Researcher: This site on XisI, a protein from Cyanobacteriota, mixes charges of both signs with hydrophobic side chains and polar loops. A binder has to make up for the water it displaces from them.

The target is: MDNVDRYSNLIKQLLQEYASYKSLNKDIERQFVCDTKNHHYQIVNMGWQNKIRVYGCTLHLDIKDGKIWIQHNTTEIEIAEKLVNLGVPKHDIVIGFHSPFKRKFTEYAVN

The starting 90-residue minibinder is: GVKIRQNMQLKEQEGGYVFVAAIQVGKAEYQIIIHVENELSEDQIQSVRKLAIRLAKEVAAAAVKAGKYRKKYRKRIEIKMRVPPEEEEQ

Structure prediction before any mutation:
């Protein structure tokens, strides 16, 4: 199993598990939406709260060139740390929401 | 042991954001609510998210240590702030 397949399986496991947890906010549903061919993995929240529509992506991971890109994360999950604890080397993780300049000052890969 | 569950929600609003880090510790619920009254870059959103999560974890740890989880109880901690503009990158 190459790294891309291994990383895809790790991401699916993490995000499926997260989507299955009952949220403290009962009116908000979490859906895991993914494209395993092009390696796009998202959690999308949706629901209604006090007559206001809640809808949006809260977590977005890609696999690009053998590395996991964290494109967006407004969840409570420390996703980069979880991936490291599951054996993903830091040089295979890119904090995609940081500019390339800011990535130089992280412990993760620039690209 | 004491069951701890948490959730993080970001709400966009006119001219700003509301970050809600909710933690349930046993029968008690604590919310850290950070109102940011200005527009944020993605990096700044992540910094405030991390702050909210850290504060929620500290509140949960304090609640466990103090035994404040056996009765239904709700506490909201509200913070209002403006985040300084970022310097331009080179």
């Amino acid at each position: 199993m190459d790294n891309v397949d291994r990383y895809s399986n790790l991401i699916k496991q993490l995000l499926q598990e997260y989507a299955s947890y009952k949220s403290l906010n009962k009116d908000i549903e979490r859906q895991f939406v993914c494209d395993t061919k092009n390696h796009h993995y998202q959690i999308v929240n949706m629901g209604w709260q006090n007559k206001i529509r809640v809808y949006g992506c809260t977590l977005h991971l890609d696999i690009k060139d053998g590395k996991i890109w964290i494109q967006h994360n407004t969840t409570e999950i420390e996703i980069a740390e979880k991936l490291v604890n599951l054996g993903v080397p830091k040089h295979d993780i890119v904090i995609g929401f940081h500019s390339p300049f800011k990535r130089k000052f992280t412990e993760y890969a620039v690209n | 042991g004491v069951k701890i569950r948490q959730n993080m929600q970001l709400k966009e609003q006119e001219g700003g954001y509301v970050f809600v880090a909710a933690i349930q510790v046993g029968k008690a619920e604590y919310q850290i609510i950070i109102h940011v009254e200005n527009e944020l870059s993605e990096d700044q959103i992540q910094s405030v998210r991390k702050l909210a999560i850290r504060l929620a974890k500290e509140v949960a740890a304090a609640a466990v240590k103090a035994g404040k989880y056996r009765k239904k109880y709700r506490k909201r901690i509200e913070i209002k702030m403006r985040v300084p503009p970022e310097e331009e990158e080179q």

Modeller: Every structure and binding outcome here comes from computed predictions, not measurement. Each trial is compared with the running best, initially the starting design.

Researcher: M8, on the binder's first strand, rests against target T75 and E76, with a backbone hydrogen bond to E76. What does M8L do?

Modeller: It is predicted to be neutral, so methionine stays. Leucine makes the same contacts, apparently serving equally well.

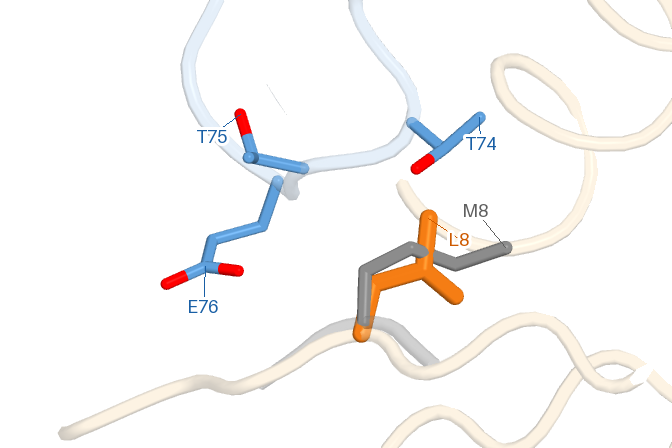
M8L, with the old side chain gray, the new one orange, and target T74, T75 and E76 blue. These views use one predicted model apiece and draw its polar contacts as dashes; the description keeps to bonds found in a majority of the models.

Researcher: And D43S, in the first helix? The aspartate hydrogen-bonds to target H98 and forms a salt bridge with K102.

Modeller: That is expected to reduce affinity. The variant has no reliable placement, but losing the charge pair is a plausible cause.

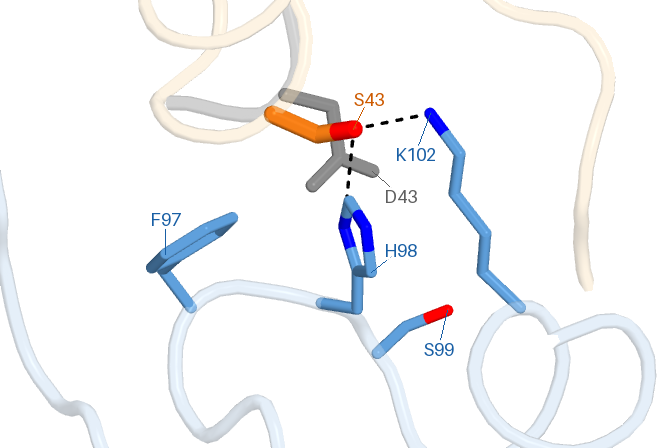
D43S beside target H98 and K102.

Researcher: What about K57Y, where the helical lysine has no consistent target contact?

Modeller: It is predicted to be deleterious. The binding mode becomes uncertain, and the contacts do not explain why.

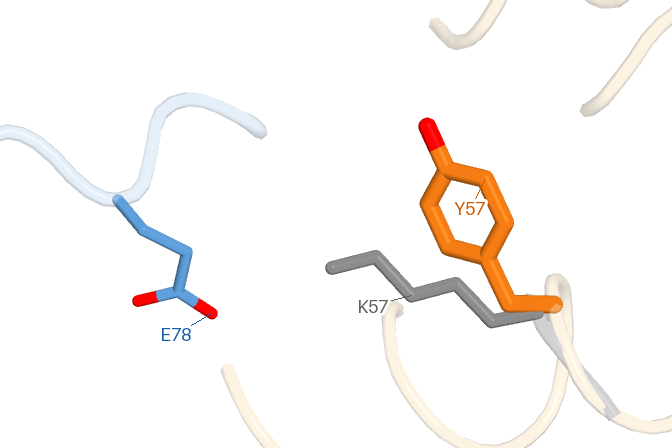
K57Y overlaid on the earlier pose, with target E78.

Researcher: Q46F comes with E89N. Helical Q46 hydrogen-bonds to the target's N73 backbone and touches its F97, while loop residue E89 hydrogen-bonds to target S99.

Modeller: The pair is expected to reduce affinity. No dependable structure emerges. Phenylalanine cannot supply glutamine's side-chain hydrogen bond, though either edit could be responsible.

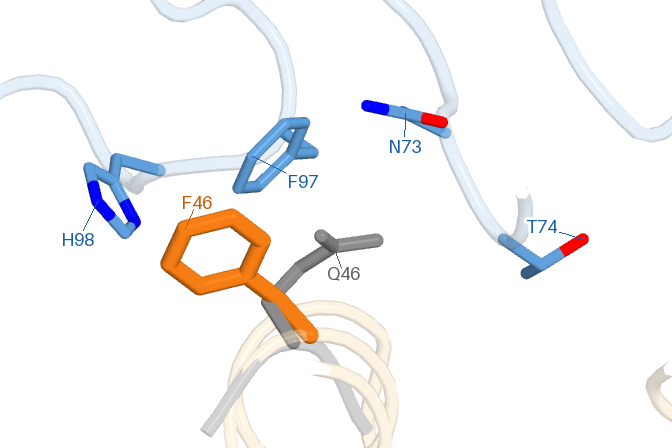
Q46F beside target N73 and F97.

Researcher: On the first strand, N7 touches target L24 and hydrogen-bonds to R30. How does N7E fare?

Modeller: It is expected to enhance affinity and enters the running best. Glutamate forms a salt bridge with target R30, touches S23 and L24, and hydrogen-bonds to S23 and the L24 backbone. Its carboxylate probably suits this cluster of donors and positive charge.

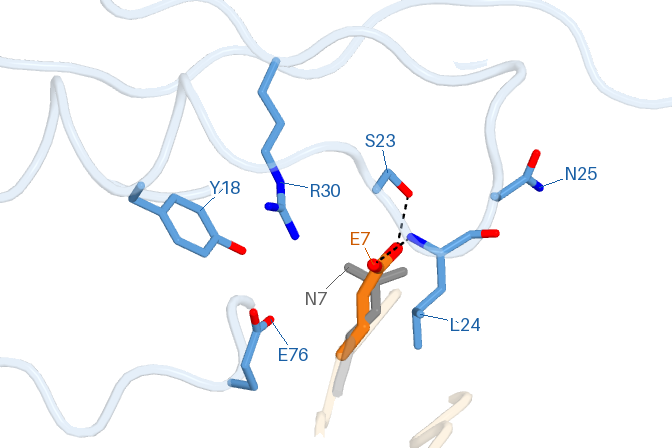
N7E beside target S23, L24 and R30.

Researcher: And R5W? This first-strand arginine lies against target L24 and hydrogen-bonds to the K22 backbone, close to the similarly charged R30.

Modeller: The prediction is deleterious. Tryptophan keeps the L24 contact without the hydrogen bond, and binder D43 stops packing against target H98. Those losses may outweigh any relief from repulsion.

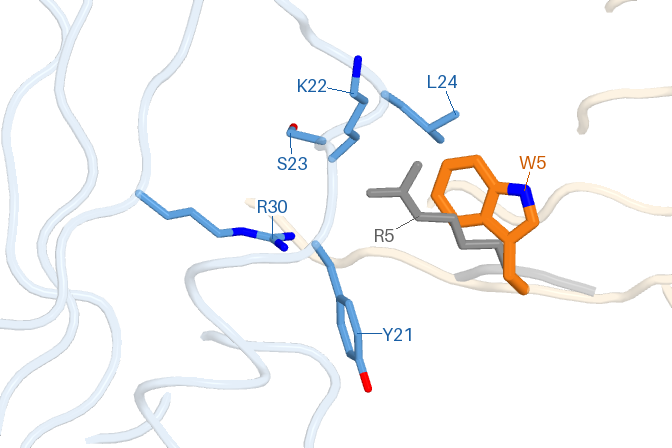
R5W beside target K22, L24 and R30.

Researcher: What of M8K with K50Y? M8 lies against target T75 and E76, and helical K50 forms a salt bridge with target E78.

Modeller: Together they are expected to reduce affinity sharply, and the complex cannot be modelled with confidence. Charging a packing position or removing the salt bridge could each be costly.

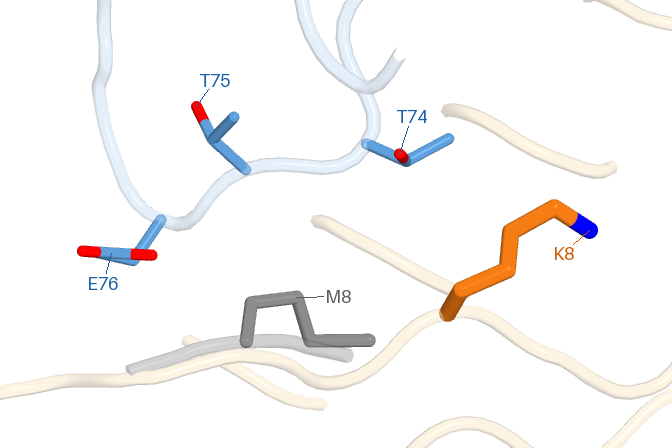
M8K overlaid on the earlier pose, with target T74, T75 and E76.

Researcher: Take E7F with I53L. E7 bonds to target S23, L24 and R30, while helical I53 touches target E76.

Modeller: This is predicted to be deleterious. L53 still touches E76, but the binder shifts and F7 meets target T74, T75 and E76. Binder R5 and M8 lose their hydrogen bonds, suggesting a displaced strand, though neither edit is isolated.

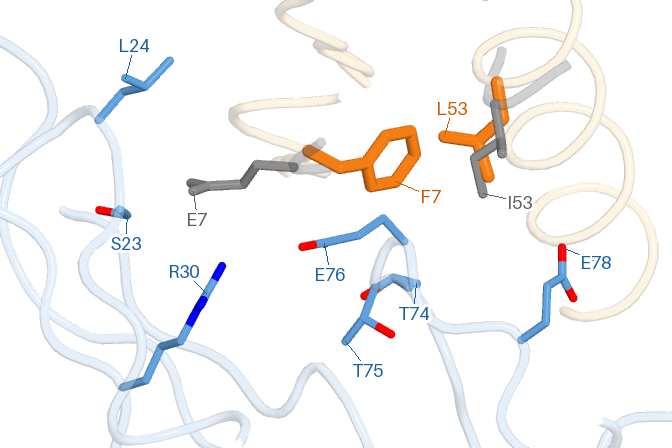
E7F and I53L with target L24, R30, T74, T75 and E76.

Researcher: What if I53V alone shortens that side chain against target E76?

Modeller: Affinity is expected to hold steady, and isoleucine stays. Valine still reaches E76, which seems sufficient, although binder R49 loses hydrogen bonds to the target backbone at N73 and I77.

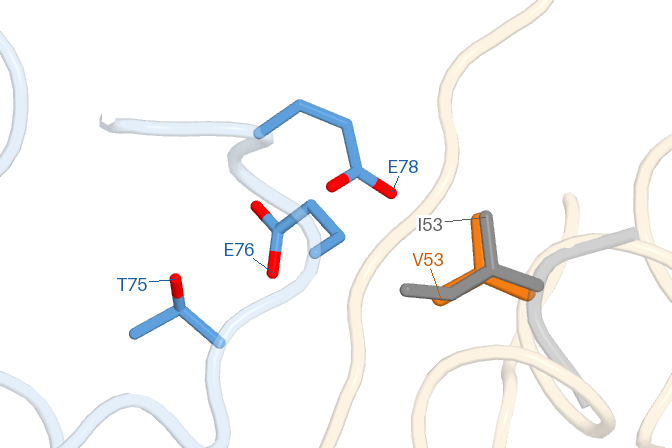
I53V beside target T75, E76 and E78.

Researcher: And E7G, removing the side chain that engages target S23, L24 and R30?

Modeller: It is predicted to be neutral, so E7 remains. Glycine only grazes target L24 and E76. The contacts do not explain this tolerance, which cautions against crediting the salt bridge alone for glutamate's advantage over asparagine.

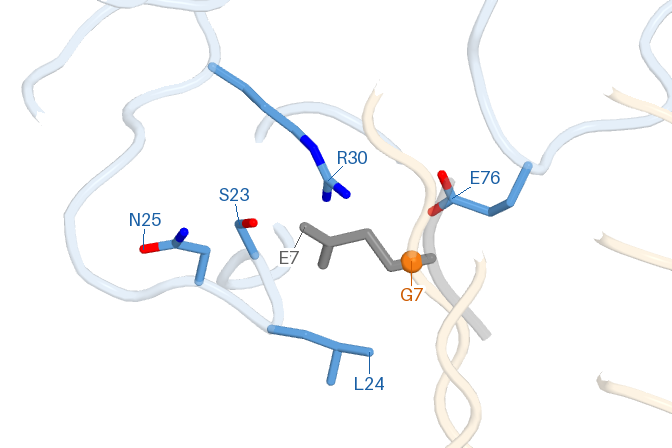
E7G beside target S23, L24, R30 and E76.

Researcher: Q6, on the first strand, leans on target E76. What happens with Q6I?

Modeller: It is expected to enhance affinity greatly and is carried forward. Isoleucine hardly meets E76, while binder E7 now packs there, and binder E42 loses its hydrogen bond to target H72. The contacts offer little explanation, but a beta-branched residue may steady the strand.

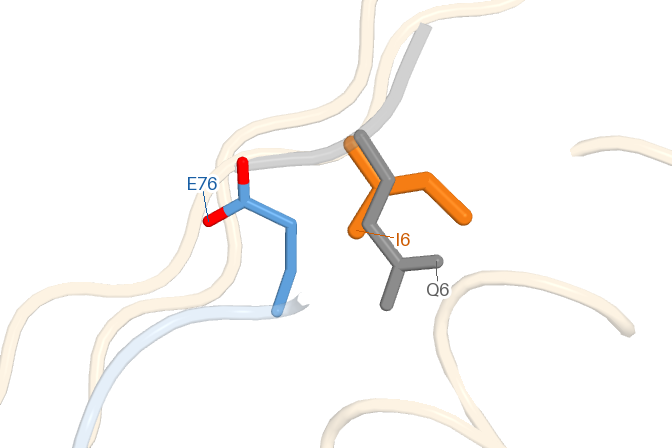
Q6I beside target E76.

Researcher: How about M8L with K11I on that strand? M8 contacts target T75 and E76, and K11 just brushes target Q49.

Modeller: The pair is predicted to be beneficial, and both join the running best. L8 keeps methionine's contacts, and I11 settles against target Q49 and V54. Binder Q9 switches its hydrogen bond from target Q49 to N45 and gains contact with I28 and V54. Since M8L alone is predicted to be neutral in the starting design, K11I is the likelier contributor.

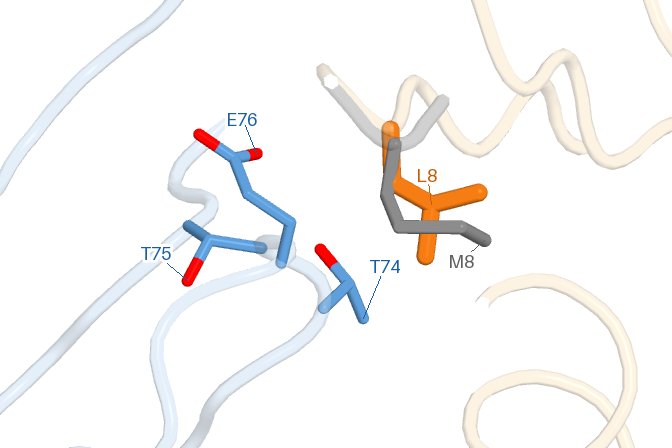
M8L beside target T74, T75 and E76.

Researcher: With L8 now against target T75 and E76, what does L8Q do?

Modeller: It is expected to reduce affinity. Glutamine keeps the E76 contacts but loses T75, and binder R49 loses its salt bridge with target E78. A nonpolar side chain probably fits the threonine better.

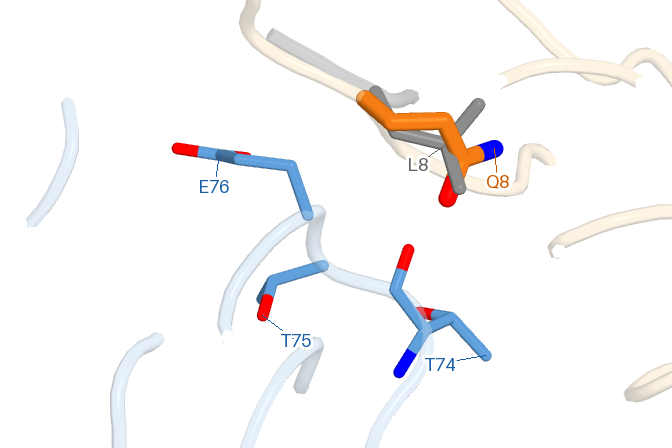
L8Q beside target T75 and E76.

Researcher: Consider R5G with I23Y. R5 engages target K22 and L24, while I23, on the second strand, scarcely reaches L24.

Modeller: The prediction is strongly deleterious. Both new residues merely skim L24, and binder Q9 and I11 lose target V54. Glycine may loosen the strand, though tyrosine's bulk could also matter.

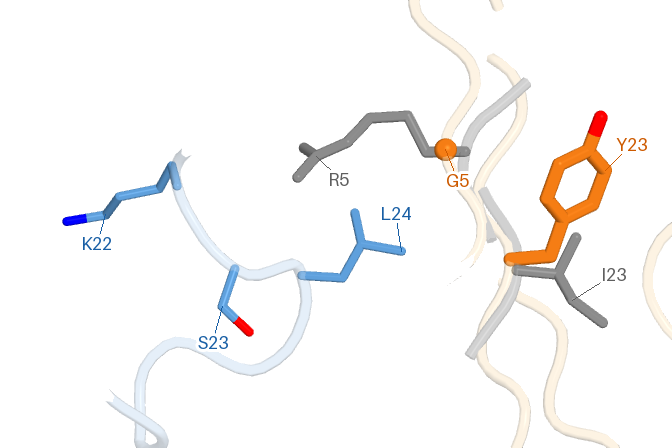
R5G and I23Y with target K22, S23 and L24.

Researcher: And L8N, replacing the leucine that touches target T75 and E76?

Modeller: That is predicted to be deleterious. Asparagine retains the E76 contacts and adds a hydrogen bond to the target's T74 backbone, but loses T75. As with glutamine, the missing nonpolar contact seems to matter.

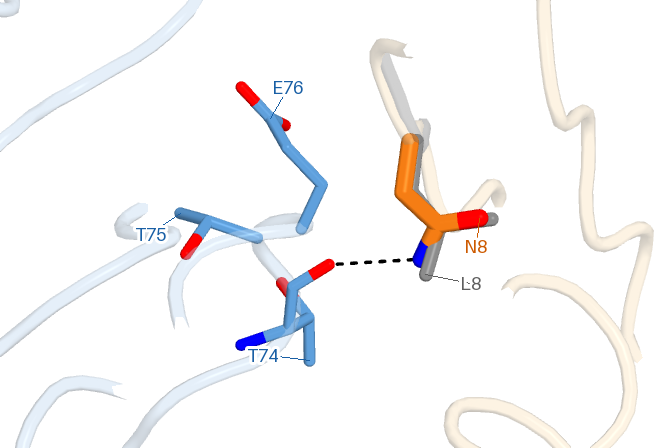
L8N beside target T74, T75 and E76.

Researcher: What about E7A with Q46M? E7 engages target S23, L24, R30 and E76, and Q46 bonds to the target's N73 backbone while touching F97.

Modeller: They are expected to reduce affinity greatly. A7 keeps only target L24, and M46 touches target N73 and F97 without the hydrogen bond. The earlier tolerance of E7G points toward Q46M, but the background differs, so that remains an inference.

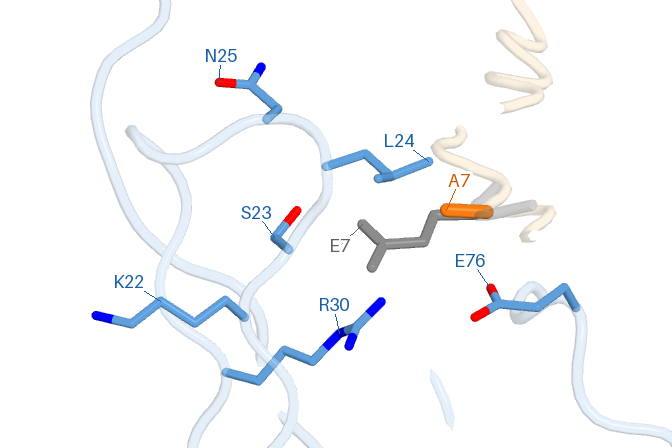
E7A beside target S23, L24, R30 and E76.

Researcher: Which design is best overall?

Modeller: The one carrying Q6I, N7E, M8L and K11I, with predicted affinity far above the start: GVKIRIELQLIEQEGGYVFVAAIQVGKAEYQIIIHVENELSEDQIQSVRKLAIRLAKEVAAAAVKAGKYRKKYRKRIEIKMRVPPEEEEQ

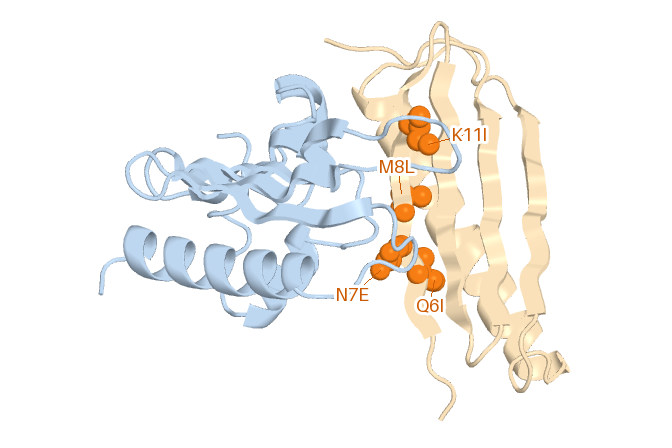
The final complex, with the target pale blue, the binder pale orange and changed side chains as orange spheres.

Researcher: What does this target want from a binder?

Modeller: The predictions favor an interface carried by the first strand and first helix. On the strand, they favor isoleucine at 6, leucine or methionine at 8 against target T75 and E76, and probably isoleucine at 11 against target Q49 and V54. Arginine suits position 5, reaching the target's K22 backbone. Glutamate suits position 7 near target R30, although glycine is tolerated.

On the helix, they favor keeping D43 for target H98 and K102, and probably Q46 for the target's N73 backbone. Position 53 accepts isoleucine or valine. Binder R49 pairs with target E78, though no edit tests it.

They disfavor polar residues at 8, tryptophan at 5, serine at 43 and tyrosine at 57. Less certainly, because the edits come paired, they argue against glycine at 5, phenylalanine at 7 and hydrophobic replacements at 46.